Client: The target is the ribosomal processing cysteine protease Prp from bacteria, possibly one domain of it, with this sequence: MIRVEITRGRIKVNGHAGAGAKGSDPVCAAVSTLAWTLIYGISEVIGIEVTILREAKGELEAVWKNDNSREELVLVETVCGSLREIAKKNPKRIIMNDECAS
The binder is a nanobody, numbered straight along its chain, as is the target, and it starts as: EVQLVESGGGLVQPGGSLRLSCAASGRTNRLRVMAWFRQAPGQEREFVAGIILSGGSTLYADSVRGRFTNSRDNSKNTLYLQMNSLRAEDTAVYYCAAISYVIKDFWYQPDRYRYWGQGTLVTVSS

Folding the sequences together gives this model.
Amino acid sequence: MIRVEITRGRIKVNGHAGAGAKGSDPVCAAVSTLAWTLIYGISEVIGIEVTILREAKGELEAVWKNDNSREELVLVETVCGSLREIAKKNPKRIIMNDECAS
Amino acid sequence: EVQLVESGGGLVQPGGSLRLSCAASGRTNRLRVMAWFRQAPGQEREFVAGIILSGGSTLYADSVRGRFTNSRDNSKNTLYLQMNSLRAEDTAVYYCAAISYVIKDFWYQPDRYRYWGQGTLVTVSS
């Protein structure tokens, strides 16, 4: 079970569903890719300071000061939307809590 | 893209001093942490000193604390490492490294850094 939390200024990804061999879990790979896309977009492209609080096997947590810029909101909404679609297709693998649509 | 270029390495006697420079160019306004690492022959890269650019907070490896000082010139995008009281065990290739995010608890690990310079050799011998 993968738990994804996205709120204003924070993303947290926890857990690794014990499906299949390590490194061959496409659901985990897709979630990780989207999470890092958000982090790199916020930090490298937009230039908002991001702090990585936790990075370990099956764990990622990052925070930034939400400045409510159009660029930040568009990126966050885009990643949230993609994560929701993956979660809908994998309801026994992914639990998602988010505030992006509010 | 960010490029880092080190300079200031050379041969120095034990007890001597040397000042390294790391010039950053390109998209430098995204950088959040800069650090110095070093690598002696047959050893892994080890953390020497780091600085969080927004607040100027610094961290030093225990082996260099009190002898080395990190500083920077914001107007020139340059990080400096002032090395005093040099010892033979300080002999290494010194690397400048940088990243665009702050790493809590792990900024001493080389694999966390995205941008690296070419290195500058420091030799401490009599």
Where does the nanobody sit?

Consultant: On two stretches of the target: the end of a helix (W36, Y40, S43, E44, V45, I46) and a strand (T51 to E55), with the loop G47 to V50 joining them. This surface mixes nonpolar residues with three acids, E44, E49 and E55. In the starting model, the nanobody's CDR1 uses R30 and R32 around target E44 to E49. Its long CDR3 does the rest: Y101 lies among target W36, Y40, V50 and I52, V102 and K104 pair backbone to backbone with the strand, and R112 forms a salt bridge with target E55. The structures are computed, and so is every verdict on binding, which rests on how a structure prediction model scored the interface; nothing here is measured.

Client: The first mutant is Y101V+V102I+R112N, all in CDR3. How does it compare with the starting design, which is the running best?

Consultant: Y101V+V102I+R112N is predicted to be harmful, so the starting design stays the running best. In that design, binder Y101 touches W36, Y40, V50 and I52, V102 lies against E49 and T51, and R112 pairs with E55. The mutant gives no binding pose reliable enough to show new contacts. One likely factor is that asparagine has no charge to offer target E55, though the three mutations can't be separated.

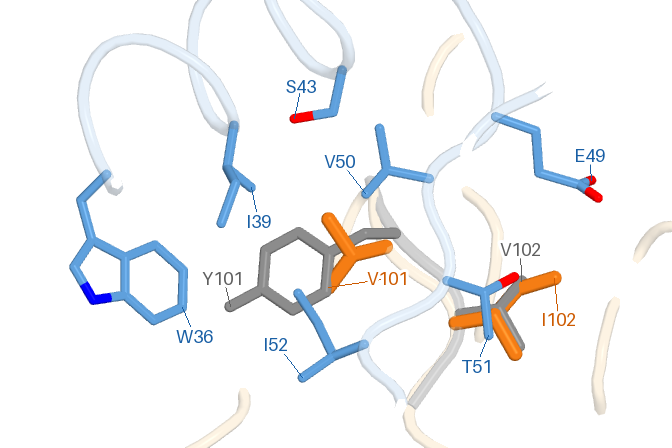
Y101V and V102I near target W36, V50, T51 and I52; old side chains gray, new ones orange, target residues blue. Dashes in these pictures mark polar contacts in a single prediction; the description keeps to bonds found in a majority of the models.

Client: Next is R27K+S100R, one mutation in CDR1 and one in CDR3. What do they do?

Consultant: Predicted binding is reduced with R27K+S100R, and the running best is unchanged. Binder R27 has only slight contact with target E44 and V45, while S100 hydrogen-bonds to E44 and rests against it. The modelled pose is again too uncertain to read. A positive charge near E44 sounds favorable, so charge doesn't explain the result; arginine may simply be too large for serine's place.

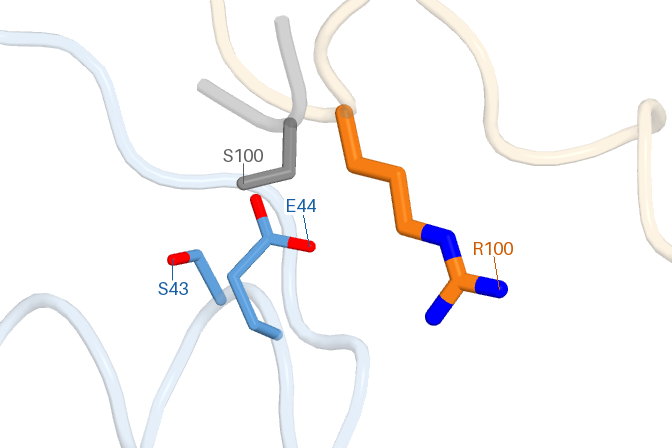
S100R beside target S43 and E44.

Client: Then Y101L+V102K, neighbors in CDR3. Is binding more or less likely?

Consultant: Y101L+V102K is less likely to bind, by the model, and isn't carried forward. Y101 sits in the nonpolar patch of the target, and V102 lies against E49 and T51 while its backbone pairs with V50 and I52. No dependable pose shows what replaces those contacts. Lysine puts a long, charged chain where a compact nonpolar one was, which may be part of the problem, but Y101L could matter as much.

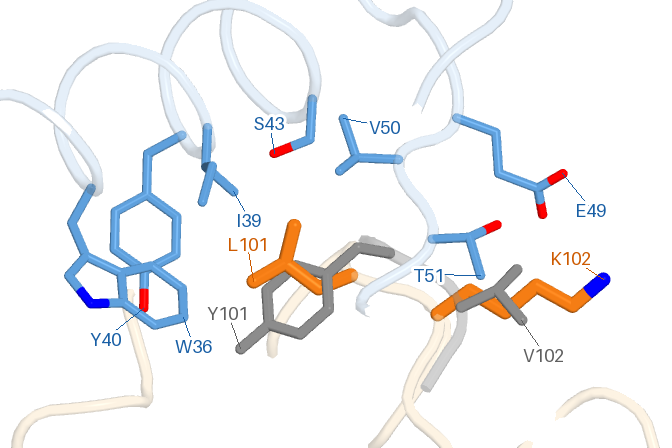
Y101L and V102K near target W36, Y40, E49, V50 and T51.

Client: What about Y101W+R114A, which also changes CDR3 twice?

Consultant: Y101W+R114A ranks worse than the running best, which stays in place. Before the change, binder Y101 fills the space among W36, Y40, V50 and I52, and R114 has only light contact with Y40 and E44. The mutant's own pose can't be trusted. Tryptophan is bulkier than tyrosine and may not fit, although the loss of R114 can't be ruled out.

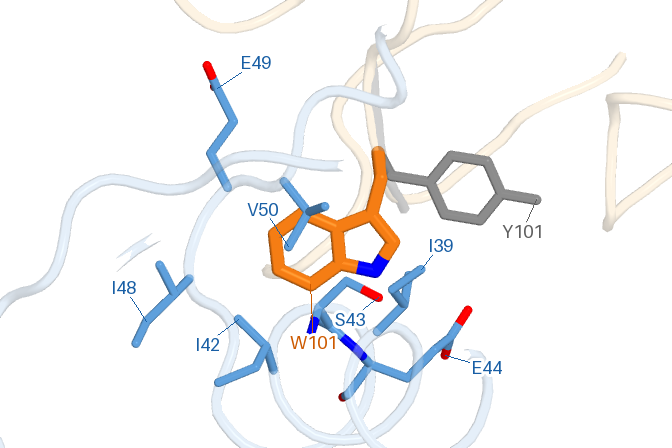
Y101W laid onto the earlier design's pose, with target I39, S43, E44 and V50.

Client: R30Y+D105E+F106K pairs a CDR1 mutation with two in CDR3. What is the call?

Consultant: R30Y+D105E+F106K is favored by the calculation and becomes the running best. Binder R30 had hydrogen-bonded to the backbone of target E44 and V45; Y30 now lies against E44, and nearby R27 picks up a hydrogen bond to E44's backbone. D105 had no steady contact, whereas E105 forms a salt bridge with target R54, a sensible match of opposite charges. F106 only grazed E55, and K106 has no lasting contact. Which mutation matters most is unknown.

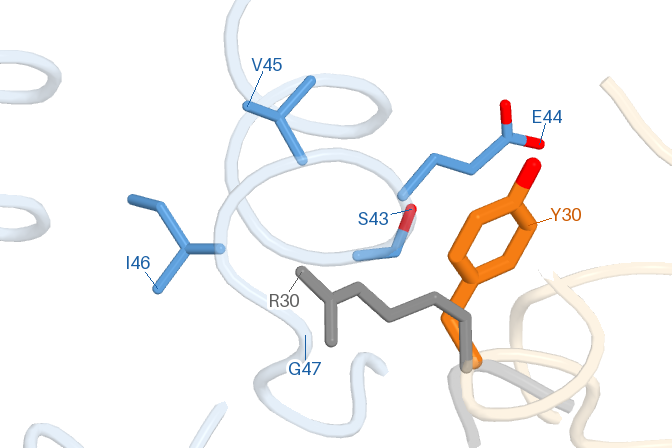
R30Y near target E44, V45, I46 and G47.

Client: On that background comes Y101F+V102I, in the middle of CDR3. What changes?

Consultant: Predicted binding is improved by Y101F+V102I, and both mutations are kept. F101 holds tyrosine's contacts with target W36, Y40, V50 and I52 and adds I39. I102 keeps everything V102 had: contact with E49 and T51, and backbone pairing with V50 and I52. Phenylalanine lacks tyrosine's polar hydroxyl, which probably suits this largely nonpolar patch, though the two mutations weren't tested apart.

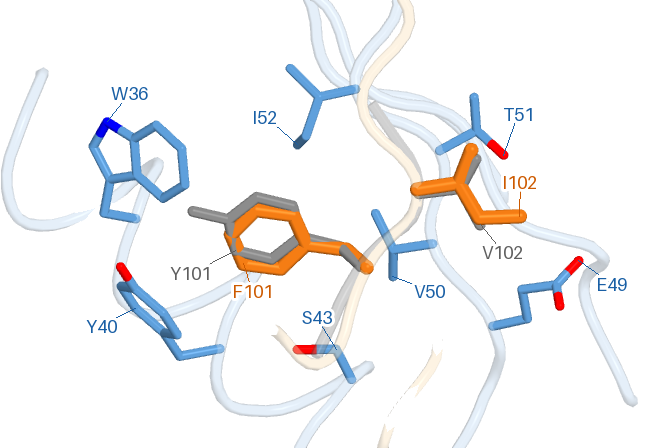
Y101F and V102I near target W36, Y40, V50, T51 and I52.

Client: Y30R+E105G+R112G returns position 30 to arginine and puts glycine at two CDR3 positions. How does it rank?

Consultant: Y30R+E105G+R112G is strongly disfavored by the calculation, so none of it is kept. In the running best, Y30 touches target E44 and G47 and hydrogen-bonds to V45's backbone, E105 pairs with R54, and R112 pairs with E55. The mutant has no reliable pose. Glycine can't form a salt bridge, so losing two at once is a plausible cause, with Y30R's share unknown.

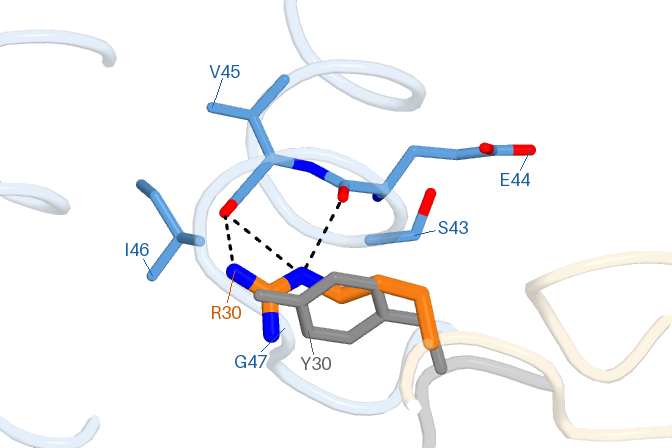
Y30R near target E44, V45, I46 and G47.

Client: Next, S100N+F101V+I103R, three mutations close together in CDR3. Is this helpful or harmful?

Consultant: S100N+F101V+I103R is predicted to be helpful and is the new running best. N100 still hydrogen-bonds to target E44, but loses serine's bond to S43. V101 gives up most of phenylalanine's contacts and keeps only I52. I103 had little contact, while R103 lies against I52 and forms a salt bridge with E55. Elsewhere, Y30 gains contacts with V45 and I46, while R32 loses its salt bridge with E49. The new charge pairing at E55 may outweigh the contact lost at 101, but no mutant isolates it.

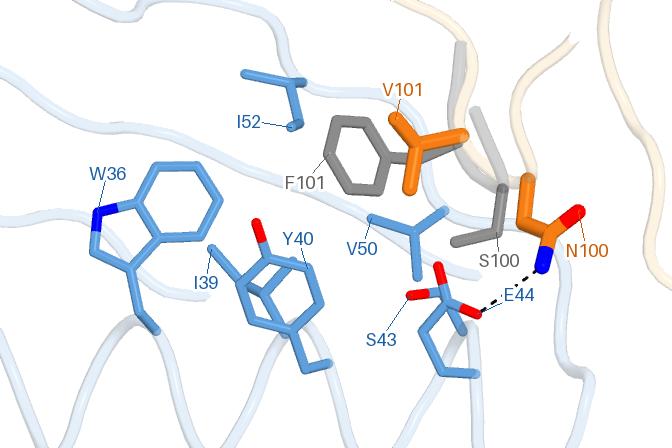
S100N and F101V near target W36, Y40, E44, V50 and I52.

Client: I99V+K104A+Q109R also stays within CDR3. Where does it land?

Consultant: Predicted binding is much reduced with I99V+K104A+Q109R, and the running best stands. Only K104 has steady contacts to lose: it lies against target T51 and L53, and its backbone pairs with I52. I99 and Q109 have none. With no trustworthy pose for the mutant, the contacts don't explain so large a drop.

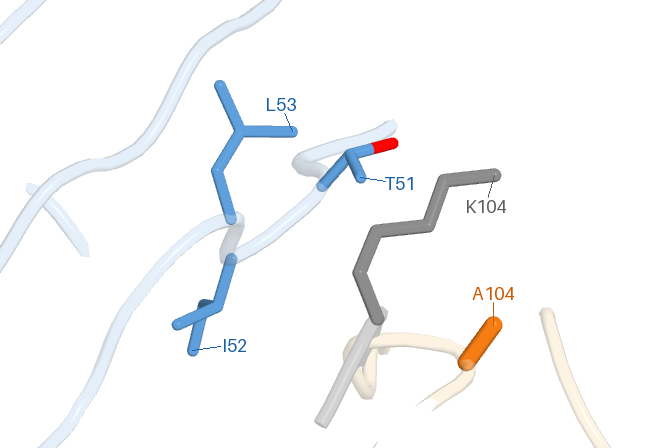
K104A laid onto the earlier design's pose, with target T51, I52 and L53.

Client: Y30R+V101I+R114F tries arginine at 30 again, with two CDR3 mutations. What is predicted?

Consultant: Y30R+V101I+R114F ranks worse, and the running best doesn't change. This time the pose can be read. R30 hydrogen-bonds to the backbone of target E44, V45 and I46 but no longer lies against the first three of E44, V45, I46 and G47, as Y30 did. I101 keeps I52 and adds S43. R114 had a salt bridge with E44, and F114 has no steady contact. Losing that charge pair is the clearest deficit, though not a proven cause.

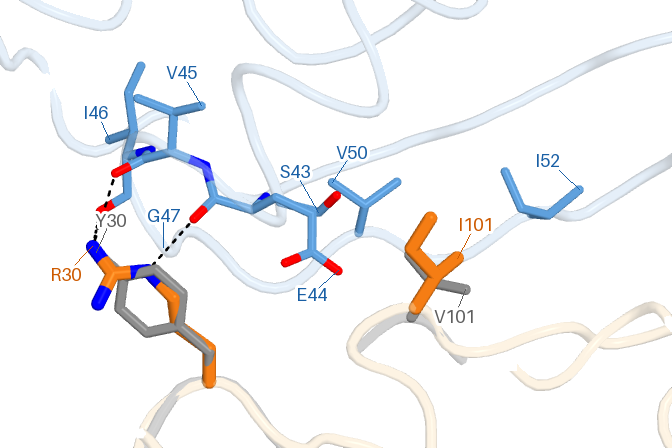
Y30R and V101I near target S43, E44, V45, G47 and I52.

Client: R27T+S54D+R112L touches CDR1, CDR2 and CDR3 at once. What happens?

Consultant: R27T+S54D+R112L is much less likely to bind, by the model, and is dropped. R27 has minor contact with target E44 and V45, S54 hydrogen-bonds to E49, and R112 pairs with E55. The new pose is unreliable. Aspartate would bring a negative charge to an acid, E49, and leucine can't pair with E55, so poor charge matching probably contributes.

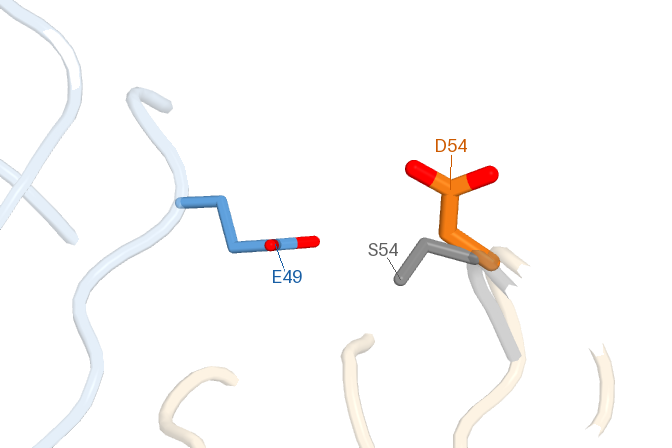
S54D laid onto the earlier design's pose, with target E49.

Client: V101I+I102G+R103K changes three CDR3 residues in a row. Does the model accept it?

Consultant: V101I+I102G+R103K is predicted to be very harmful, leaving the running best as it was. V101 touches target I52, I102 covers E49 and T51 while pairing with the strand's backbone, and R103 bridges to E55. No clear pose replaces this. Glycine has no side chain to cover E49 and T51, a likely weakness; lysine at 103 keeps the positive charge, so its effect is harder to judge.

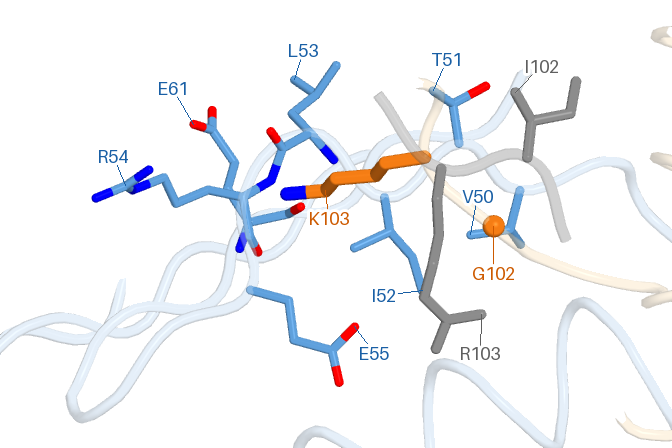
I102G and R103K laid onto the earlier design's pose, with target V50, T51, I52 and E55.

Client: R32L+R114K mutates one arginine in CDR1 and one in CDR3. How does it fare?

Consultant: Predicted binding falls sharply with R32L+R114K, which isn't kept. Binder R32 hydrogen-bonds to the backbone of target G47 and lies against E49, and R114 forms a salt bridge with E44. The mutant's pose is too uncertain to compare. Leucine can't make R32's hydrogen bond, which may be the main loss, since lysine at 114 at least keeps its charge.

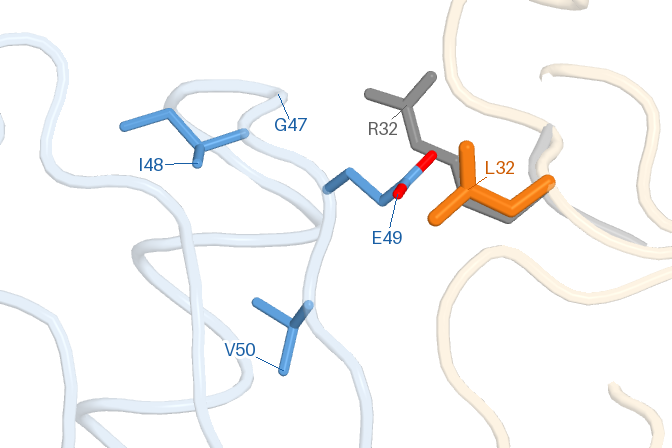
R32L laid onto the earlier design's pose, with target G47, I48, E49 and V50.

Client: And R32N+K106H+R112K, with one mutation in CDR1 and two in CDR3?

Consultant: R32N+K106H+R112K ranks far worse than the running best, which remains. R32 serves target G47 and E49, K106 now hydrogen-bonds to E55's backbone, and R112 pairs with E55's side chain. None of the replacements can be placed with confidence. Asparagine is shorter than arginine and uncharged, so it may not replace R32 beside E49; the other two mutations may also contribute.

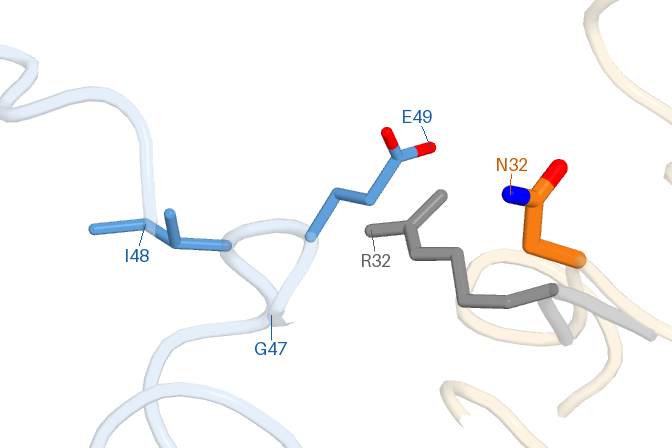
R32N laid onto the earlier design's pose, with target G47, I48 and E49.

Client: S54N+K104G combines CDR2 with CDR3. What is the verdict?

Consultant: S54N+K104G is heavily disfavored by the calculation, and the running best holds. S54 hydrogen-bonds to target E49; K104 lies against T51 and L53 and pairs through its backbone with I52. The mutant has no dependable pose. Glycine leaves no side chain to rest on the strand, which may weaken this edge, but S54N can't be excluded.

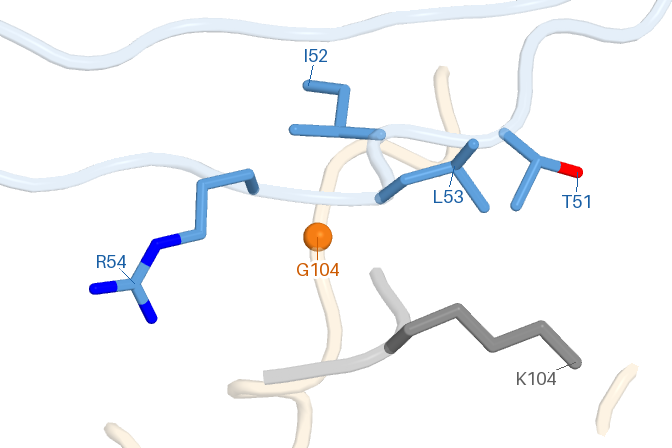
K104G laid onto the earlier design's pose, with target T51, I52 and L53.

Client: K104A+Q109R repeats two earlier CDR3 mutations, this time without I99V. Does that matter?

Consultant: K104A+Q109R is more likely to bind, by the model, and becomes the running best. A104 keeps the backbone pairing with target I52 and the contact with L53, losing only T51. Position 109 has no steady contact before or after. Because the earlier triple mutant was built on the same background, the comparison singles out I99V as harmful in that setting. I99 doesn't steadily touch the target, so the contacts don't say why.

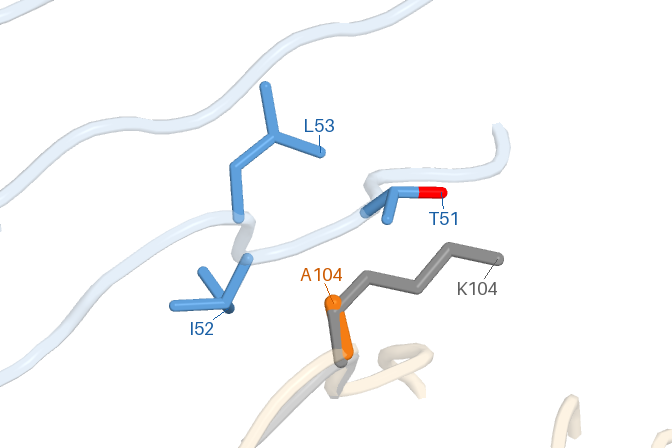
K104A near target T51, I52 and L53.

Client: S54A+R103I removes a polar side chain in CDR2 and a charged one in CDR3. What follows?

Consultant: S54A+R103I is predicted to be highly harmful and isn't carried forward. S54's hydrogen bond to target E49 shrinks to a faint contact at A54. R103's salt bridge with E55 disappears, leaving I103 only lightly against I52. V101 gains V50, R112 gains a hydrogen bond to E55's backbone, and Y115 gains one to E44, yet the ranking still drops. The lost polar and charged partners for the two acids probably cost more than these gains return.

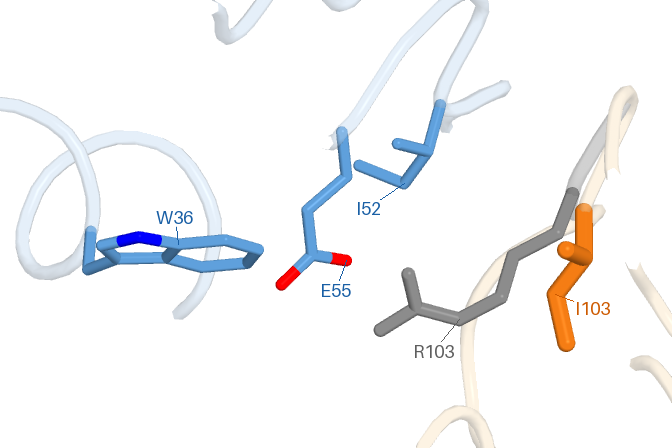
R103I near target W36, I52 and E55.

Client: N100H+I102Y puts larger rings at two CDR3 positions. How does it compare?

Consultant: Predicted binding is greatly reduced by N100H+I102Y, and the running best is unchanged. N100 hydrogen-bonds to target E44, while I102 lies against E49 and T51 and pairs with the backbone of V50 and I52. The mutant's pose is unreliable. Both new side chains are bulkier, and one or both may not fit.

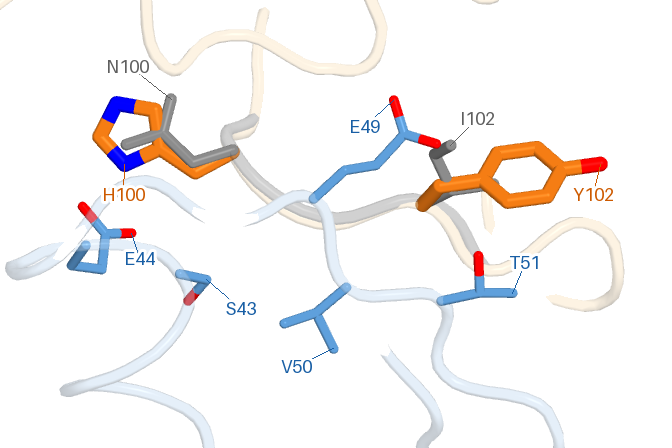
N100H and I102Y laid onto the earlier design's pose, with target E44, E49, V50 and T51.

Client: Which design is best overall, then?

Consultant: The K104A+Q109R mutant, which carries every mutation kept along the way: R30Y, S100N, Y101V, V102I, I103R, K104A, D105E, F106K and Q109R. It ranks far better than the starting design, with moderate confidence in its modelled interface. Its sequence is: EVQLVESGGGLVQPGGSLRLSCAASGRTNYLRVMAWFRQAPGQEREFVAGIILSGGSTLYADSVRGRFTNSRDNSKNTLYLQMNSLRAEDTAVYYCAAINVIRAEKWYRPDRYRYWGQGTLVTVSS

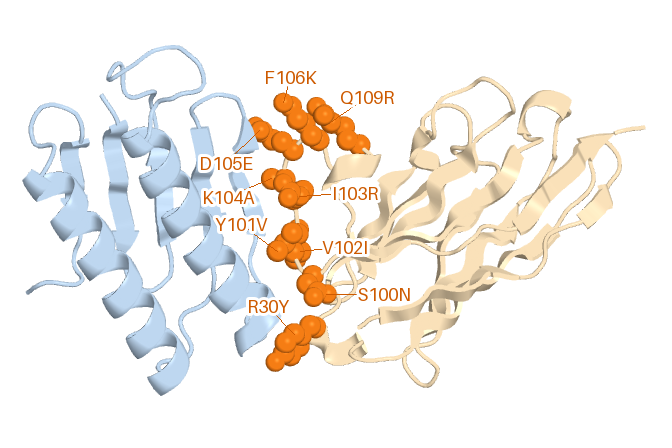
The whole final complex, target pale blue and binder pale orange, with side chains that differ from the start as orange spheres.

Client: What does this target want from a binder?

Consultant: The predictions favor answering its three acids while keeping a slim, nonpolar strand edge in CDR3. For target E55, they favor arginine at binder 103 and 112. Every replacement tried at 112 ranks worse, including lysine, so charge alone may not be enough. R114 serves E44, and R32 serves G47 and E49; no substitute at either is favored. S54 suits E49, where aspartate, asparagine and alanine all appear in poorly ranked mutants. These mutations always came in combinations, so each position's share remains uncertain.

Along the strand, isoleucine at 102 is the best supported choice, with lysine, glycine and tyrosine all in disfavored mutants. Alanine at 104 is enough, since its backbone does the pairing, while glycine there is a risk. Position 101 is more forgiving: phenylalanine and then valine both appear in improved designs, but tryptophan and leucine don't. Position 100 wants a small polar residue for E44, not arginine or histidine. At 30, tyrosine is preferred, as both mutants that restore arginine rank worse. Finally, I99 is best left alone: changing it to valine is the one harmful mutation isolated here, even without a steady target contact to explain it.